Tuning an antibody Fv against a bacterial JAB1/MPN/MOV34 protein

The target, a bacterial JAB1/MPN/MOV34 metalloenzyme domain-containing protein: MFQLTRDVYAQMVGAALDAYPLEFCGLAAGPTAVGGGPGSVGRVFYPCRNDAESARVYTINAHDYMRAEADADDHDWEINCVVHSHTHSEPYPSPTDVSAAISPDWHYVIVSLKREAPEVRSYRIVDGEIVAEPLAIV

The starting antibody Fv: VH: QVQLVQSGAEVKKPGASVKVSCKASGYTFTLYAINWVRQAPGQGLEWMGDILPDDGKTQYDKKFQGRVTMTRDTSISTAYMELSRLRSDDTAVYYCARAKILFGIVSPPEVWGQGTTVTVSS VL: DIQMTQSPSFLSASVGDRVTITCRASQGSKHGLAWYQQKPEKAPKRLIYAAKTLDSGVPSRFSGSGSGTEFTLTISSLQPEDFATYYCQQAFFVPSTFGQGTKLEIK

The site included a helical face of the target carrying A62, Y65, M66, E69 and D73, with the loop from Y58 to I60 beside it. A second stretch ran from P95 and S99 in a helix into the loop holding A101, I102, S103 and W106, while strands contributed L27, E78 and V82.

Antibody residues are labeled heavy-chain or light-chain and numbered sequentially along each chain. All structures and changes in binding described here were computed, and none was checked by experiment. Each step was compared with the baseline, the best design up to that point.

Step 1. Heavy-chain I105H, in CDR-H3, made predicted binding stronger and became the baseline. The histidine rested against target T59 and A62 and formed a hydrogen bond to the backbone of target I60. An isoleucine side chain cannot make such a bond, which may explain the gain. The starting design could not be placed reliably on the target, however, so there were no earlier contacts to compare.

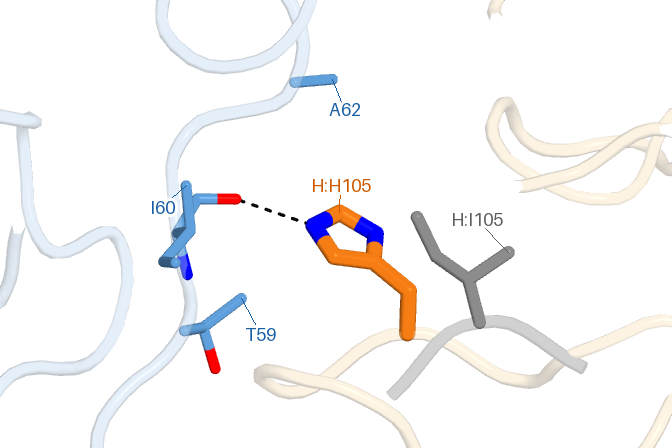
Heavy-chain I105H near target T59, I60 and A62, with the old side chain in gray, the new one in orange and target residues in blue. Only one of the repeated predictions is pictured each time, with dashes for its possible hydrogen bonds; the text follows the consensus of the predictions, so the two can differ.

Step 2. Heavy-chain L102I in CDR-H3 and light-chain G28L in CDR-L1 together scored above the baseline, and both were kept. Heavy-chain 102 lay against target A100 and I102 before and after, and light-chain 28 still only grazed target M66. Elsewhere, light-chain S29 and F92 gained contact with target M66, while light-chain K30 lost a salt bridge to target E78 and light-chain F93 left target H63. The benefit could not be assigned to either mutation alone.

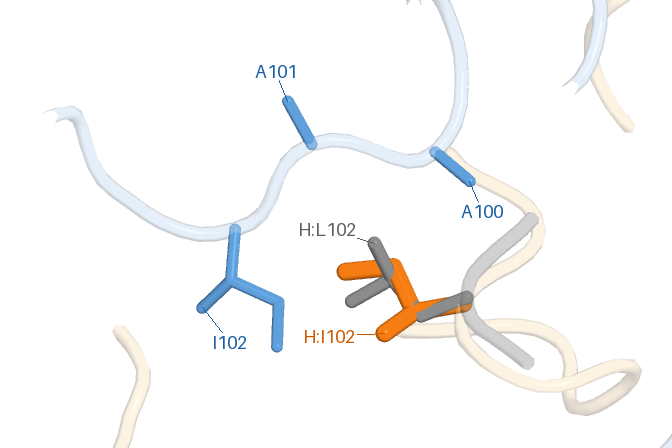
Heavy-chain L102I with target A100, A101 and I102.

Step 3. Heavy-chain Y32F, in CDR-H1, left predicted binding about the same and was not adopted. Either ring sat against target S99, suggesting that the tyrosine hydroxyl contributed little. A salt bridge appeared between heavy-chain D54 and target R56 without a noticeable benefit.

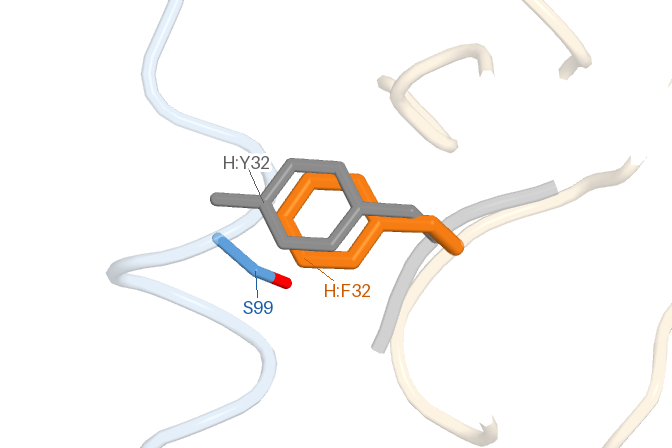
Heavy-chain Y32F beside target S99.

Step 4. With light-chain H31I, in CDR-L1, predicted binding was far stronger, and this design became the baseline. Histidine had touched target Y65 and I102, whereas isoleucine kept only Y65. Heavy-chain I102 also lost contact with target A100, heavy-chain H105 left target T59, and light-chain S29 lost a hydrogen bond to target E69. These losses did not explain so large a gain. One possibility is that a branched, nonpolar side chain suited the ring of target Y65 better than a polar imidazole, which is costly to remove from water.

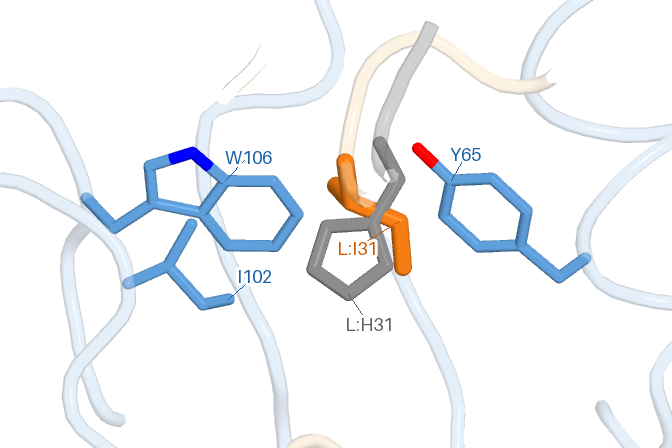
Light-chain H31I with target Y65, I102 and W106.

Step 5. The pairing of heavy-chain K100I in CDR-H3 with light-chain S29L in CDR-L1 was computed to be unfavorable and was dropped. The lysine had leaned on target S99 and hydrogen-bonded to the backbone of target A101. Isoleucine, with no side-chain donor, only skimmed target S99 through I102. The new leucine added target Y65 to serine's contact with M66. Other contacts shifted both ways, and the losses included heavy-chain Y32 with target S99 and heavy-chain F103 with target I102. The missing hydrogen bond was a plausible cause, although this step alone could not separate the mutations.

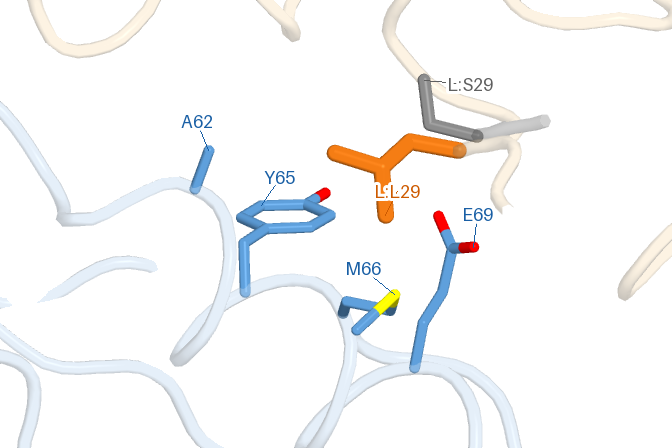
Light-chain S29L with target A62, Y65, M66 and E69.

Step 6. Heavy-chain Y32F, now tried on the baseline carrying light-chain I31, again scored about level. Contact with target S99 persisted without the hydroxyl, and nothing else shifted. The tyrosine stayed.

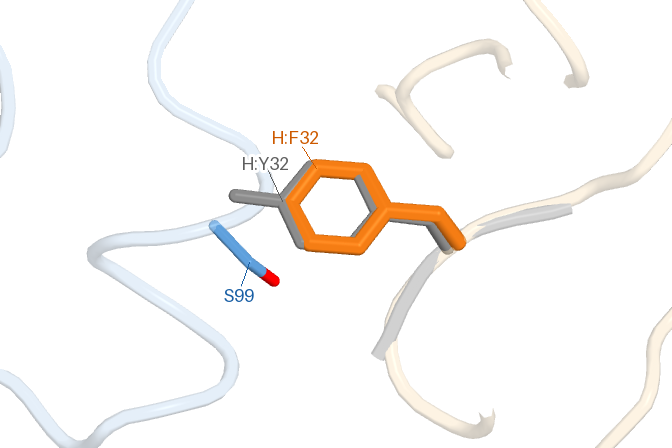
Heavy-chain Y32F next to target S99.

Step 7. Light-chain I31Y weakened predicted binding, so isoleucine was retained. Tyrosine still met target Y65, but heavy-chain F103 lost contact with target Y58, as did light-chain S29 with target M66. The larger ring may have fitted this space poorly and disturbed the surrounding loops.

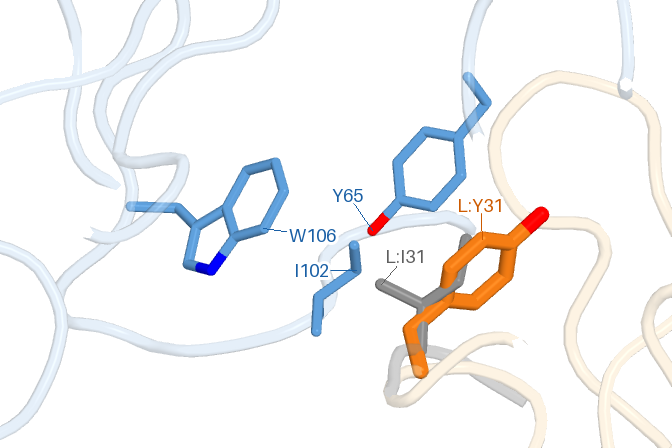
Light-chain I31Y with target Y65, I102 and W106.

Step 8. Heavy-chain G104H in CDR-H3, combined with light-chain K30Y in CDR-L1, scored far below the baseline, and neither was kept. The glycine had only brushed target Y58 and T59, while histidine pressed on T59. The lysine had lain against target E69, hydrogen-bonded to it through its own backbone and formed a salt bridge with target D73. Tyrosine lost both polar links, instead touching target E69 and W106 and bonding to the backbone of I79.

Heavy-chain F103 and H105 also lost their hydrogen bonds to the backbone of target I60, and new light-chain contacts with target E69, S103 and P104 did not compensate. Removing a positive charge beside acidic residues, crowding CDR-H3 at a glycine, or both could have been responsible.

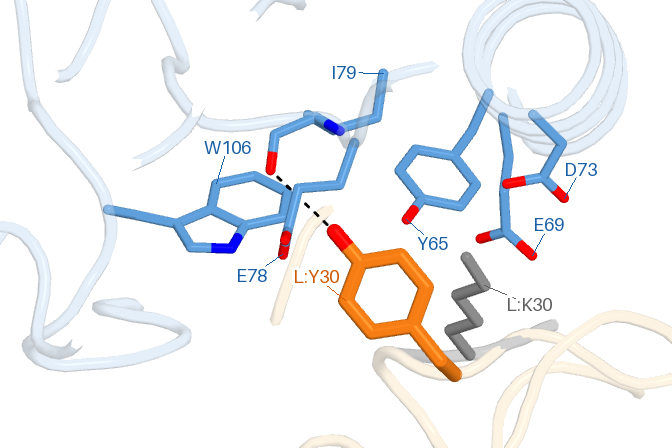
Light-chain K30Y with target Y65, E69, D73, E78, I79 and W106.

Step 9. Light-chain S29N was computed to be roughly neutral, and the baseline stood. Asparagine reached target Y65 as well as M66, which serine already touched, but the added contact brought no evident advantage.

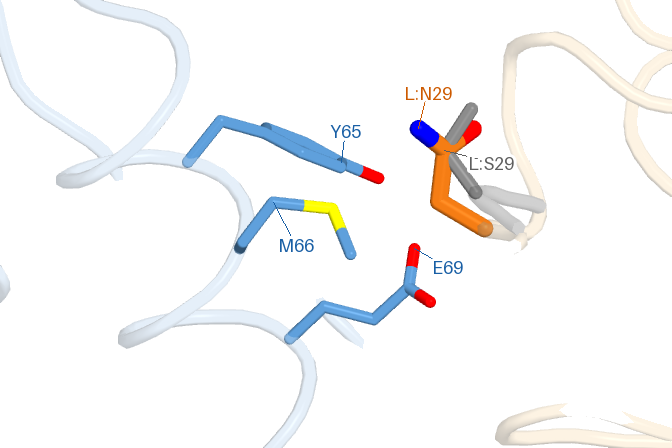
Light-chain S29N with target Y65, M66 and E69.

Step 10. Light-chain S29L on its own scored level with the baseline and was set aside. Leucine also extended the contact from target M66 to Y65. Among other shifts, light-chain I31 gained a backbone hydrogen bond to target E69, while light-chain F92 lost target A62 and Y65. Because this mutation was harmless alone, heavy-chain K100I was the likelier source of the decline in step 5.

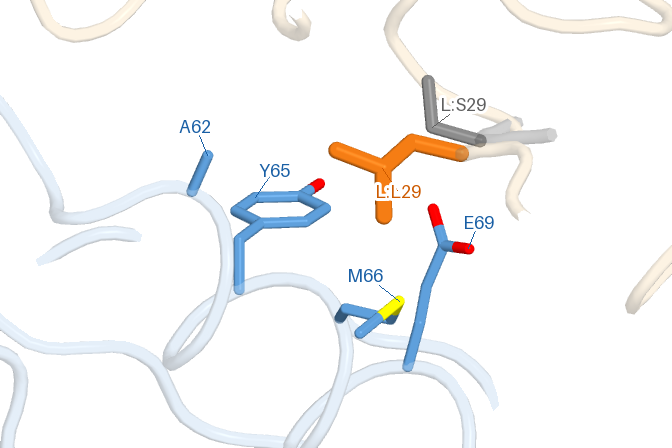
Light-chain S29L alongside target A62, Y65, M66 and E69.

Step 11. Predicted binding was weaker after light-chain F93V, in CDR-L3, so phenylalanine remained. Valine still touched target M66, but light-chain S29 and F92 no longer did. New contacts elsewhere, including light-chain Q27 with target M66, did not offset the change. Methionine often packs well against aromatic rings, and the smaller valine probably covered it less effectively.

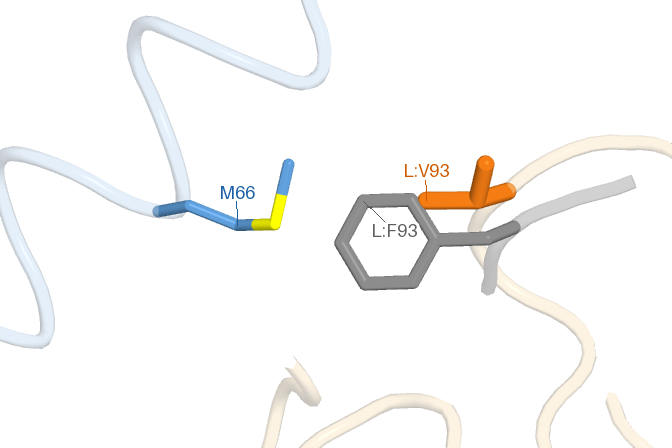
Light-chain F93V beside target M66.

Step 12. Light-chain S96A, in CDR-L3, made no appreciable difference to predicted binding and was not carried forward. Neither serine nor alanine made lasting contact with the target, consistent with the hydroxyl having little role at the interface.

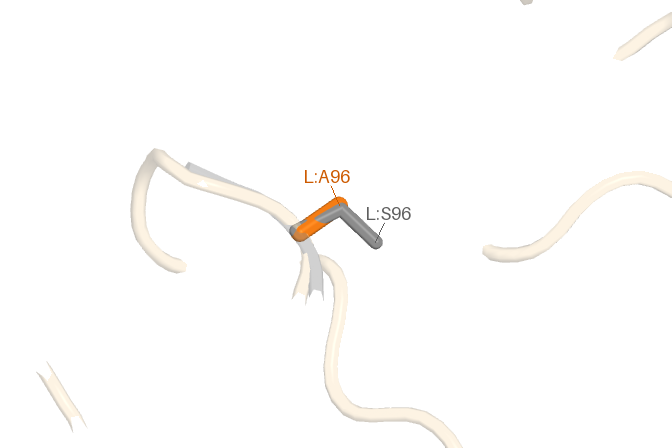
Light-chain S96A, with no target residue near enough to draw.

Step 13. Together, light-chain L28G and I31R were computed to be strongly unfavorable and were discarded. Light-chain 28 made only glancing contact with target M66 and E69 in either form. Arginine kept isoleucine's contact with target Y65 and added I102, while light-chain S29 traded its contact with target M66 for a hydrogen bond to E69. Placing a charge against largely nonpolar side chains may have been costly, and glycine may have loosened CDR-L1, but the effects were not separated.

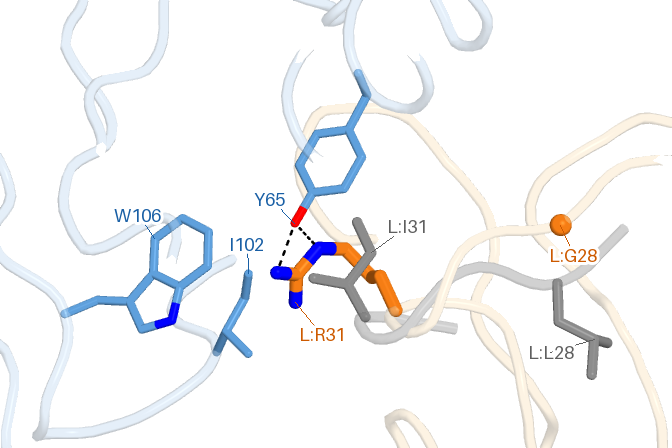
Light-chain I31R and L28G with target Y65, I102 and W106.

Step 14. Light-chain L28I scored about the same as the baseline, which kept its leucine. Both isomers only grazed target M66 and E69, so moving the side chain's branch point apparently mattered little.

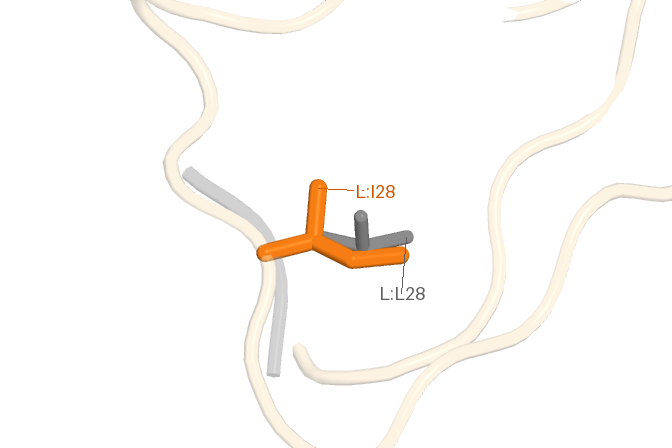
Light-chain L28I, with no target residue close enough to show.

Step 15. Light-chain F92L, in CDR-L3, left predicted binding essentially unchanged and was not adopted. Leucine preserved the contacts with target A62 and M66 but lost Y65, and heavy-chain F103 lost target Y58. A smaller hydrophobic side chain seemed sufficient here.

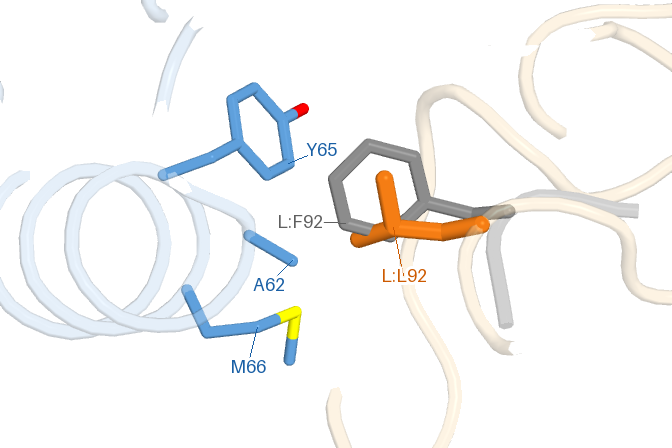
Light-chain F92L with target A62, Y65 and M66.

The best design overall was the baseline set in step 4: VH: QVQLVQSGAEVKKPGASVKVSCKASGYTFTLYAINWVRQAPGQGLEWMGDILPDDGKTQYDKKFQGRVTMTRDTSISTAYMELSRLRSDDTAVYYCARAKIIFGHVSPPEVWGQGTTVTVSS VL: DIQMTQSPSFLSASVGDRVTITCRASQLSKIGLAWYQQKPEKAPKRLIYAAKTLDSGVPSRFSGSGSGTEFTLTISSLQPEDFATYYCQQAFFVPSTFGQGTKLEIK

It carried heavy-chain L102I and I105H with light-chain G28L and H31I. Its predicted binding was far stronger than that of the start, and its interface was modelled with confidence.

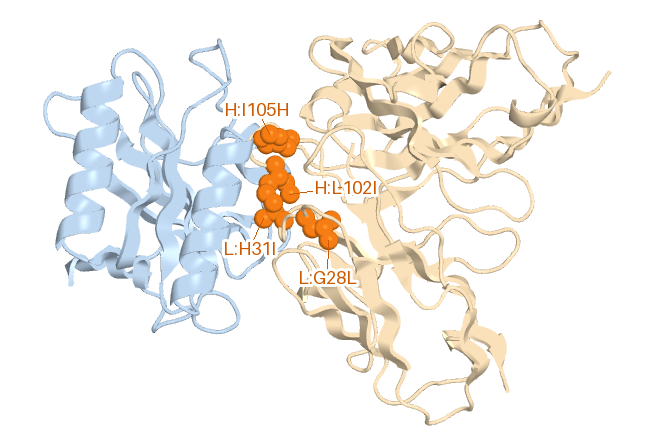
The whole final complex, with the target in pale blue, the antibody in pale orange and side chains that differ from the start as orange spheres.

Overall, the predictions favored a binder that combined hydrophobic packing with hydrogen bonds to the target's backbone. Heavy-chain F103, which was never varied, nestled among target L27, Y58, I60, Y65, V82, I102 and W106 and paired its backbone with that of I60. Around it, the favored side chains were hydrogen-bond donors: histidine at heavy-chain 105 for target I60, and lysine at heavy-chain 100 for target A101. Heavy-chain I102 met target I102, and either tyrosine or phenylalanine served at heavy-chain 32 against target S99.

Along the helical face, the predictions favored isoleucine at light-chain 31 against target Y65, an aromatic ring at light-chain 93 against target M66, and a hydrophobic residue at light-chain 92. Light-chain K30 and K52 supplied positive charges for target D73 and E78, respectively. The changes to avoid were a polar or bulky ring at light-chain 31, a small side chain at light-chain 93 and, probably, loss of the lysine at heavy-chain 100. Arginine at light-chain 31, glycine at light-chain 28, and replacement of heavy-chain G104 or light-chain K30 were also suspect, though tested only in pairs. Simply reaching more of the target, as larger residues at light-chain 29 did, was not enough to strengthen predicted binding.